The target is the glycine cleavage system H protein of Ruthia magnifica subsp. Calyptogena magnifica.

Target sequence: MSEIRDDRQYTQTHEWILDHGDGTYTMGITDHAQALLGDMVFVELPNIDDEVSIEDEFCVVESVKAASGVYAPADLQIIKVNKALDDEPELINYSCYDDGWLVKFKSHSVDDLMNVAVYAQILD

Starting nanobody, numbered sequentially: QLQLVESGGGLVQAGGSMRLSCAASRNVRGDDVGWHRQAPGKQRELVAKILLKNTDYADSVKGRFTISRDNTKNTVYLQMNSLKVEDTAVYYCAAKEVWEIEAYWGQGTQVTVSS

Structure prediction before any mutation:
């Protein structure tokens, strides 16, 4: 059974979004997503200052099995990327909600996200 | 499990149009949904796919085919215009959760383009 944190929100494409309350956010993929994808071997991270439109693919996560895109939850600008993933992509497997974060971004608002209860229902 | 049911196939003359429907048993906005086709003696090939707002097409159908989704009906469409005899095939709808490897498939619908 997948771990789901109650301090953040989720997308239909299995990303988690942590709202810091100051217009900045941290984003990664869920325990469900990393478990389905398997052992990570590579992450194609965006560049700081990249401007991304809602629902555009901006990052790619690759495992031994497959590669999958990561999609923007809002119009956003990248302010930080997790460079530890360049050397240790398996942090996504071991610590997807903590050390395995992908990007930090700023946005005016991020709407239409699921809370933990709603996200748990789509996994059922 | 996700269930997919294709409809809308049949006989059409070259140059004509046809719309295929893929009815899903649940909302598939967050799934990678695609139309594939298999002509006699050929391998099955991807024709078009949709995920969120993003669409992609095989080179052989660009400009003639359009994939779209109606989330209120849980249905994905393939609008096929300017049909050619080489478009004759069984068309299959397939969907998978973004992070999954294996797709769910429909049973297929025959499209026959006559000259």
């Amino acid at each position: 059974m997948s771990e789901i944190r109650d301090d953040r929100q989720y997308t239909q494409t299995h990303e988690w979004i942590l709202d810091h309350g100051d217009g900045t956010y941290t984003m990664g993929i869920t325990d469900h997503a990393q478990a389905l994808l398997g052992d990570m071997v590579f992450v194609e991270l965006p560049n700081i200052d990249d401007e991304v439109s809602i629902e555009d693919e901006f990052c790619v996560v690759e495992s031994v099995k497959a590669a999958s895109g990561v999609y923007a939850p809002a119009d956003l600008q990248i302010i930080k990327v997790n460079k530890a993933l360049d050397d240790e992509p398996e942090l996504i497997n071991y610590s997807c909600y903590d050390d395995g974060w992908l990007v930090k971004f700023k946005s005016h608002s991020v709407d239409d996200l699921m809370n933990v209860a709603v996200y748990a229902q789509i996994l059922d | 499990q996700l269930q997919l049911v294709e409809s809308g196939g049949g006989l059409v003359q070259a140059g004509g149009s046809m719309r295929l429907s893929c009815a899903a048993s649940r909302n598939v906005r967050g799934d990678d949904v695609g139309w594939h086709r298999q002509a006699p003696g050929k391998q099955r090939e991807l024709v078009a796919k949709i995920l969120l707002k993003n669409t992609d097409y095989a080179d052989s159908v660009k400009g003639r085919f359009t994939i779209s989704r109606d989330n209120t009906k849980n249905t994905v469409y393939l609008q096929m215009n300017s049909l050619k005899v080489e478009d004759t095939a069984v068309y299959y709808c397939a969907a998978k959760e973004v992070w999954e490897i294996e797709a769910y498939w429909g049973q297929g619908t025959q499209v026959t383009v006559s000259s």

Nothing here is measured: all structures and outcomes are computed predictions.

## Mutant 1: L52K

The starting binder cannot be placed reliably on the target, so its CDR2 residue L52 has no known partners. True or false: L52K changes predicted binding very little.

Result: False; it deteriorates. The mutant cannot be placed either, so no contacts explain why. The starting design remains the parent sequence.

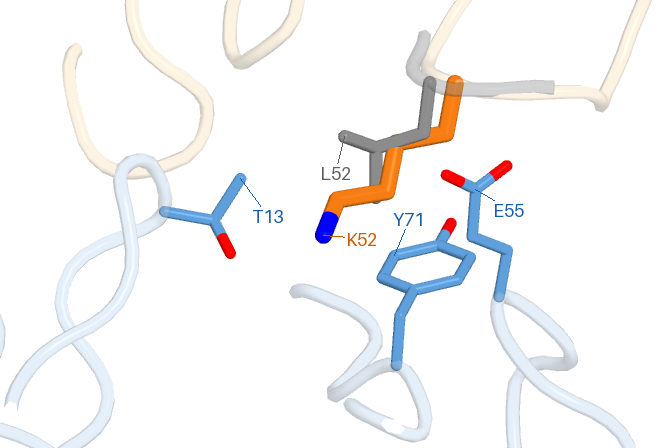
L52K near target T13, E55 and Y71, with the old side chain gray, the new one orange and target residues blue. In every panel, a dashed line is a polar contact in that particular model; the text counts only contacts that most of the models share.

## Mutant 2: K53G+W99L

Binder K53 in CDR2 and W99 in CDR3 also lack known partners. Could K53G+W99L give a tighter hold?

Result: No, the predicted hold is looser. With the placement still uncertain, we cannot blame either substitution.

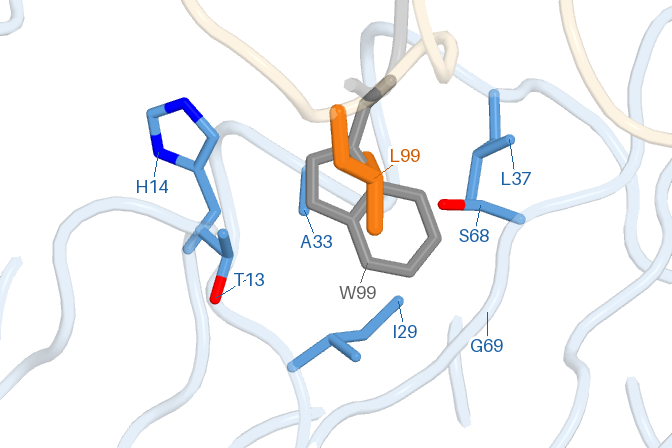
W99L near target H14, I29, A33 and L37.

## Mutant 3: R29Q+G30N

The contacts of binder R29 and G30, in CDR1, are likewise unknown. Is the binder improved by R29Q+G30N?

Result: It appears not; predicted binding is about the same. No dependable pose emerges, and the parent sequence stays.

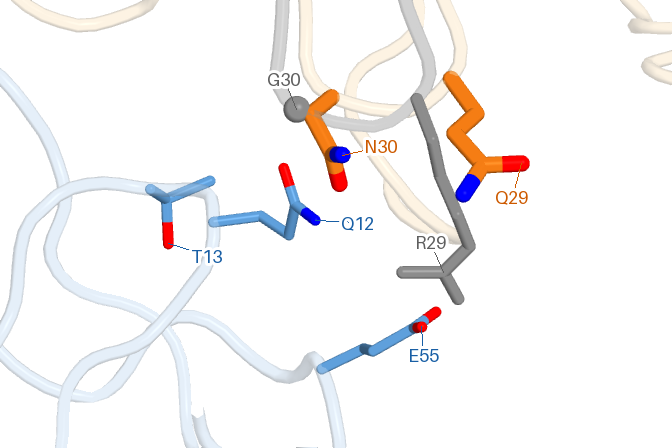
R29Q+G30N near target Q12, T13 and E55.

## Mutant 4: G30V+T55I

Neither binder G30 nor T55, in CDR2, has an established contact. Is G30V+T55I an upgrade?

Result: Yes, a predicted upgrade, and both substitutions enter the parent sequence. A pose emerges, with binder V30 against target loop residues Q12 and T13, while binder I55 makes no lasting contact. Valine may add packing and steady the loop, though its effect is not isolated.

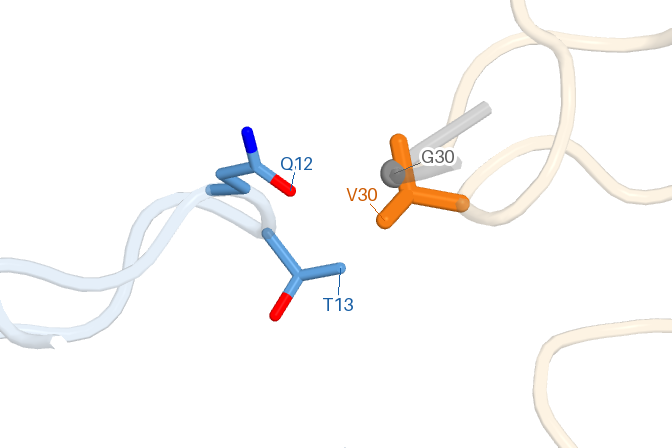
G30V beside target Q12 and T13.

## Mutant 5: K96R+V98N

In the binder's CDR3, K96 has no stable partner and V98 only grazes target T13 and S68. Does K96R+V98N hurt binding?

Result: No, it is predicted to help, and both are kept. R96 hydrogen-bonds to target S68 and the A67 backbone, and N98 to the target's T13 backbone. Binder W99 also gains contact with target V70, and binder I101 with target L37. Together, the new bonds may seat CDR3 more snugly.

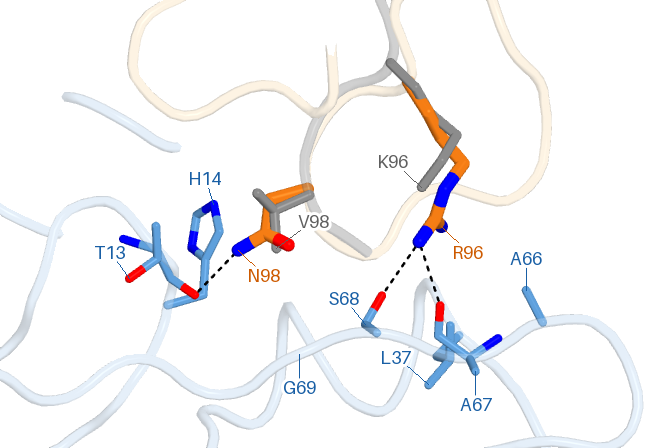
K96R+V98N near target T13, A67 and S68.

## Mutant 6: L52F+I101G

Binder L52 rests against target E55 and Y71, and I101, in CDR3, against target L37 and K65. True or false: L52F+I101G changes binding very little.

Result: False; predicted binding deteriorates. F52 keeps leucine's partners and adds target T13, but G101 merely brushes target A66. Binder R96 and W99 lose target S68 and V70, respectively. Removing isoleucine's nonpolar bulk may be costly, though phenylalanine could share the blame.

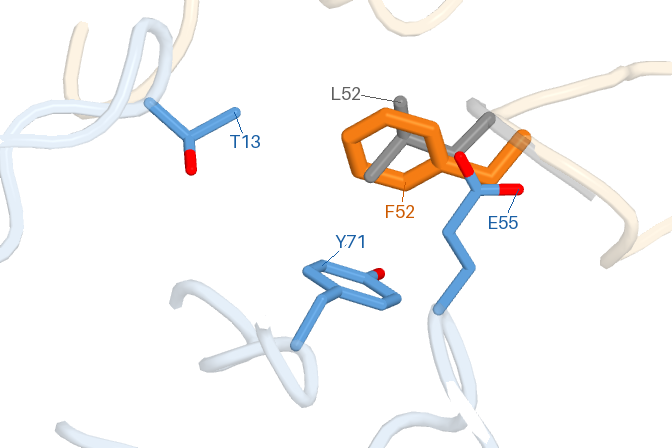
L52F near target T13, E55 and Y71.

## Mutant 7: K53Y

Binder K53 lies along target E55 and D56, forming a salt bridge with D56 and a hydrogen bond to the target's I54 backbone. Could K53Y tighten the hold?

Result: No, the modelled hold is far looser, and the pose becomes uncertain. This acidic target loop probably favors a positive charge, which tyrosine lacks.

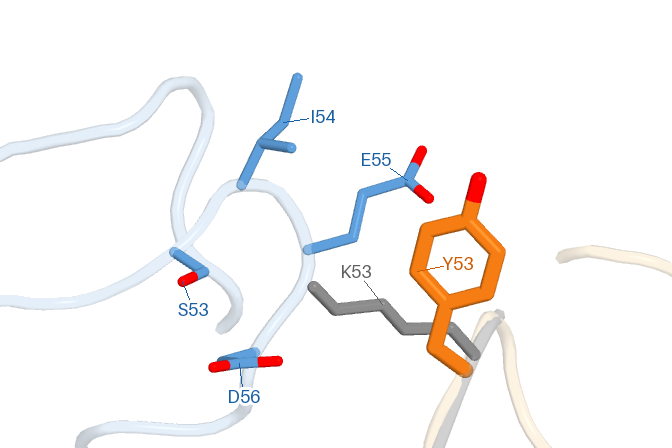
K53Y near target I54, E55 and D56.

## Mutant 8: R29H+W99H

Binder R29 forms a salt bridge with target E55. Binder W99 nestles among target H14, I29, A33, L36, L37, V61, S68 and V70, and hydrogen-bonds to the target's T13 backbone. Is the binder improved by R29H+W99H?

Result: It appears not; predicted binding worsens greatly, with no reliable placement. Histidine, smaller and mostly neutral, probably replaces neither arginine's charge nor tryptophan's broad surface.

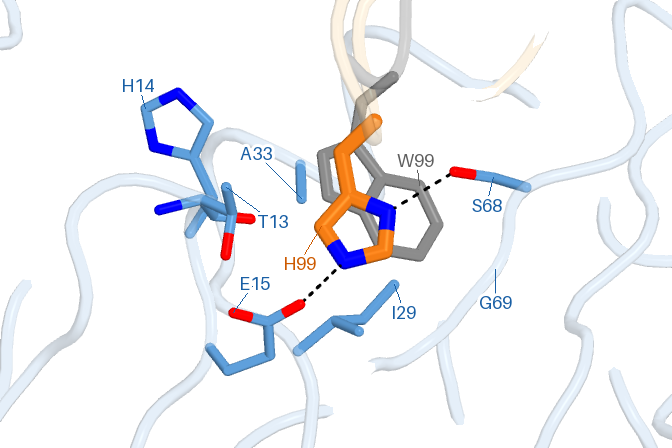
W99H near target H14, E15, I29 and S68.

## Mutant 9: L52I

Binder L52 touches target E55 and Y71. Is L52I an upgrade over the parent sequence?

Result: No, it is a large predicted downgrade, leaving no trustworthy pose. Isoleucine is similarly hydrophobic but branches nearer the backbone, so shape may matter here, though no contacts confirm this.

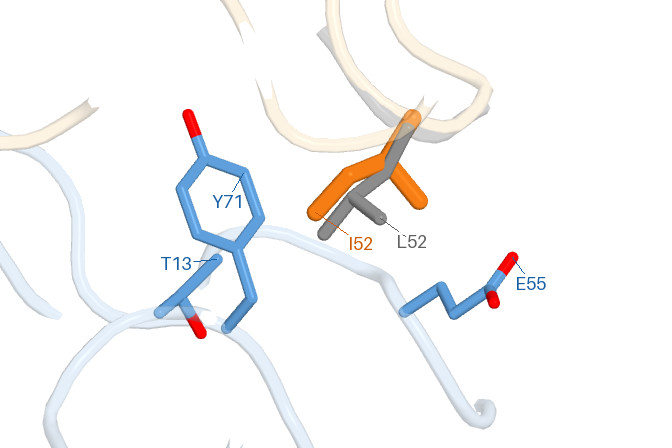
L52I near target T13, E55 and Y71.

## Mutant 10: N98P

Binder N98 hydrogen-bonds to the backbone of target T13. Does N98P hurt binding?

Result: No, it helps greatly in the prediction and joins the parent sequence. P98 trades that bond for packing against T13. Binder K53 gains a backbone hydrogen bond to target E55, while binder R96 loses its bond to target S68. Proline restricts the backbone and may hold neighboring W99 in a favorable position, outweighing the lost bonds.

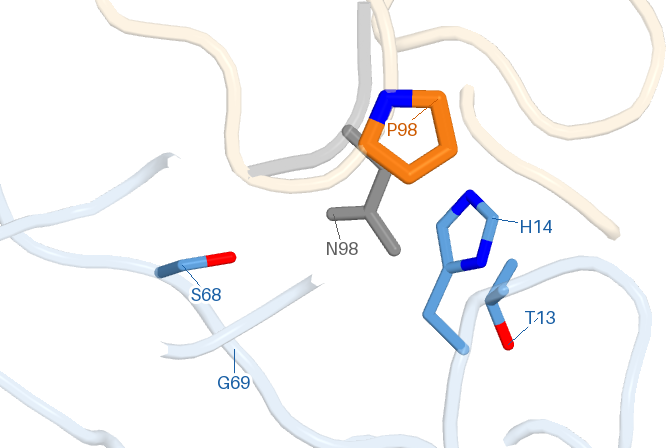
N98P near target T13, H14 and S68.

## Mutant 11: K53N

Binder K53 engages target I54, E55 and D56. True or false: K53N changes binding very little.

Result: False; computed binding deteriorates sharply. N53 touches and hydrogen-bonds to target E55 but loses I54 and the D56 salt bridge. A short, neutral amide seems a poor replacement for lysine's reach and charge.

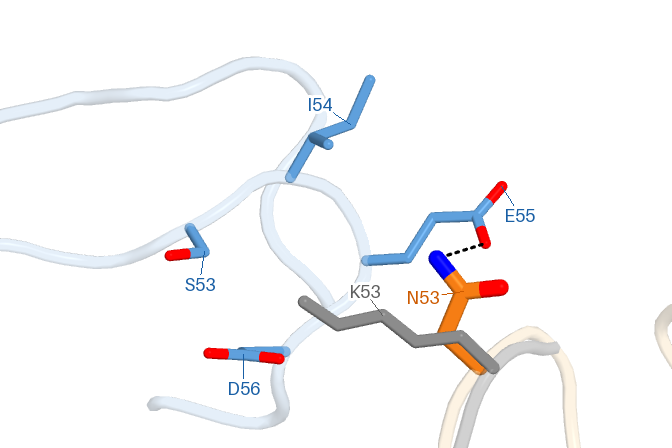
K53N near target I54, E55 and D56.

## Mutant 12: W99H

Binder W99 fills a largely nonpolar pocket between the target's helical and strand residues. Could W99H alone give a tighter hold?

Result: No, a much looser one is predicted. H99 still touches target H14, I29 and A33 and hydrogen-bonds to E15 and S68, but loses L36, L37, V61 and V70. The pose shifts: binder R29 and D31 gain contacts, while binder V30, L51 and L52 lose some. New polar bonds apparently cannot compensate for an underfilled pocket.

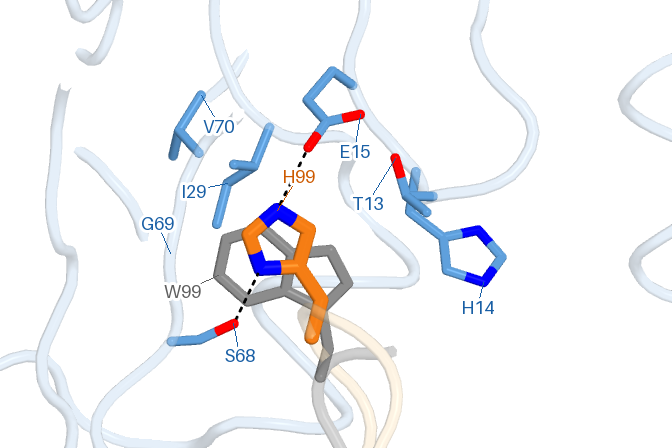
W99H near target H14, E15, S68 and V70.

## Mutant 13: I101R

Binder I101 leans on target L37 and K65. Is the binder improved by I101R?

Result: It appears not; modelled binding worsens. R101 loses target L37 and still touches K65, bringing two positive charges together. Repulsion and lost hydrophobic contact are both plausible causes.

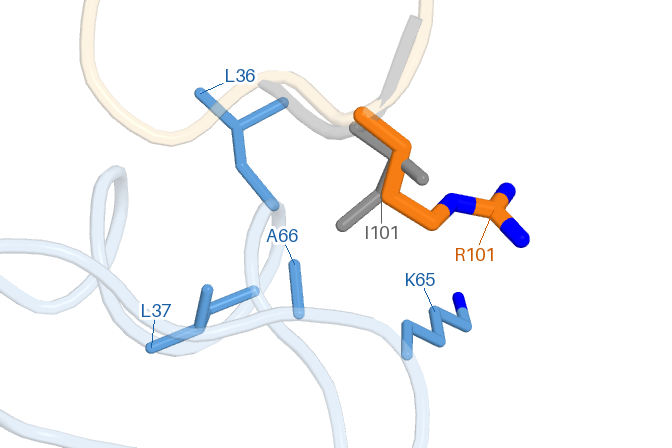
I101R near target L37 and K65.

## Mutant 14: R29L+E100D

Binder R29 pairs with target E55, and E100, in CDR3, rests on target L36. Is R29L+E100D an upgrade?

Result: No, a predicted downgrade. Neither new residue keeps a consistent contact, and binder I101 loses target L37. Leucine cannot form the salt bridge and aspartate may be too short; either could be responsible.

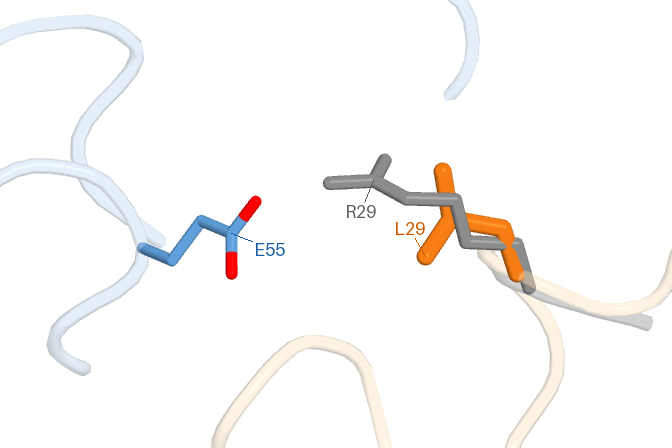
R29L near target E55.

## Mutant 15: L51M+L52T

In CDR2, binder L51 and L52 both meet target Y71, and L52 also meets target E55. Does L51M+L52T hurt binding?

Result: Yes, predicted binding suffers badly, and the binder cannot be placed reliably. Flexible methionine and small, polar threonine may together cover the aromatic ring less well.

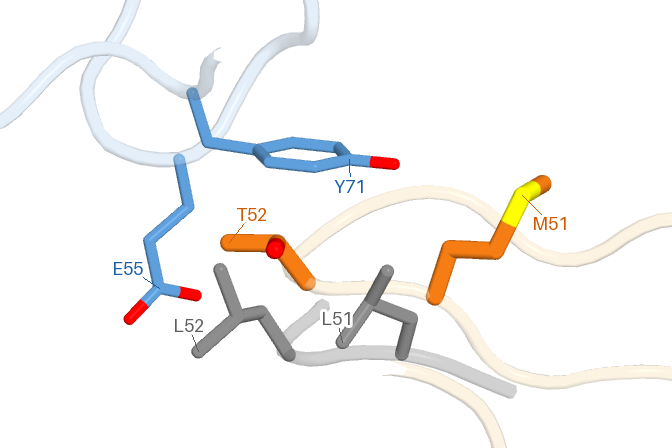
L51M+L52T laid onto the parent's pose, near target E55 and Y71.

## Mutant 16: W99S+I101M

Binder W99 occupies the pocket, and I101 contacts target L37 and K65. True or false: W99S+I101M changes binding very little.

Result: False; predicted binding deteriorates severely, and the pose is unresolved. Serine would probably leave the pocket mostly empty, though methionine's share cannot be separated.

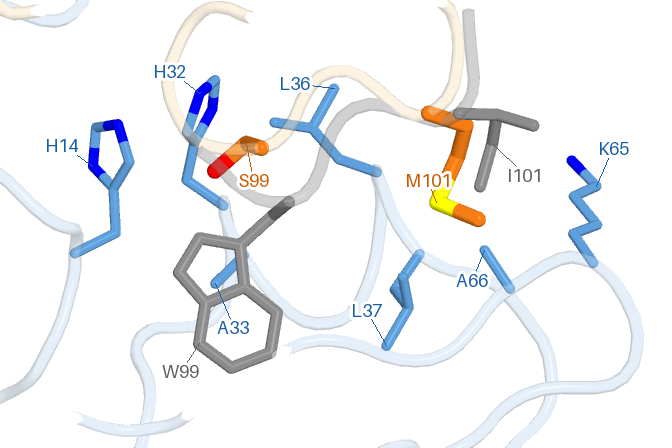
W99S+I101M laid onto the parent's pose, near target H14, L36, L37 and K65.

## Mutant 17: K53Y+W99L

Binder K53 pairs with target D56, while W99 sits in the pocket. Could K53Y+W99L tighten the hold?

Result: No, the expected hold is far looser, with no dependable pose. Losing both the positive charge and the large aromatic ring probably weakens two anchors at once.

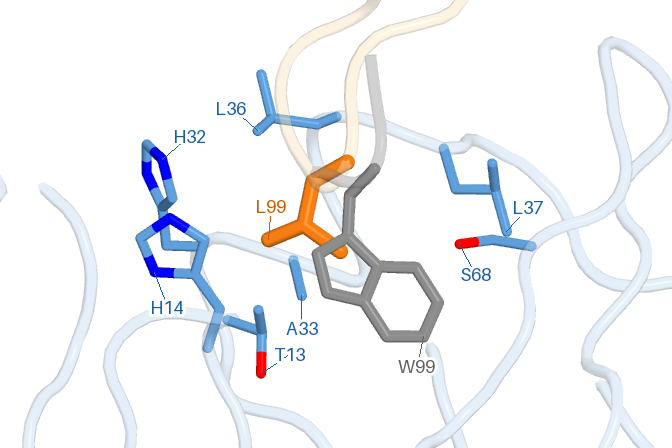
W99L laid onto the parent's pose, near target H14, A33, L36 and L37.

## What the predictions favor

The best design carries G30V+T55I+K96R+V98P relative to the start. It is predicted to bind far better, with moderate confidence in its interface.

Final sequence: QLQLVESGGGLVQAGGSMRLSCAASRNVRVDDVGWHRQAPGKQRELVAKILLKNIDYADSVKGRFTISRDNTKNTVYLQMNSLKVEDTAVYYCAAREPWEIEAYWGQGTQVTVSS

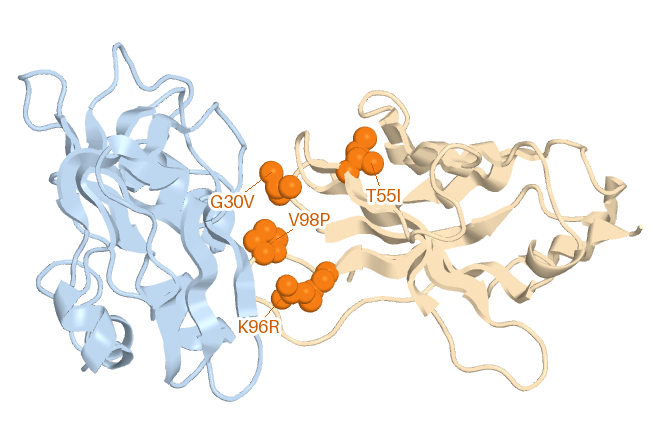
The final complex, with the target pale blue, the binder pale orange and side chains that differ from the start as orange spheres.

The predictions favor two binder anchors: tryptophan at 99 to fill the target's nonpolar pocket, and a long, positive lysine at 53 to meet its acidic loop. Beside the tryptophan, proline at 98 is preferred to a hydrogen-bonding asparagine.

Around these, the favored binder sets leucines 51 and 52 against target Y71, and nonpolar I101 against target L37. Binder R29 pairs with target E55, V30 touches target T13, and E100 reaches target L36, although these three and L51 are only tested in combination.

The predictions argue against shrinking binder W99, removing the charge at 53, placing a positive charge at 101 beside target K65, or replacing leucine at 52, even with isoleucine.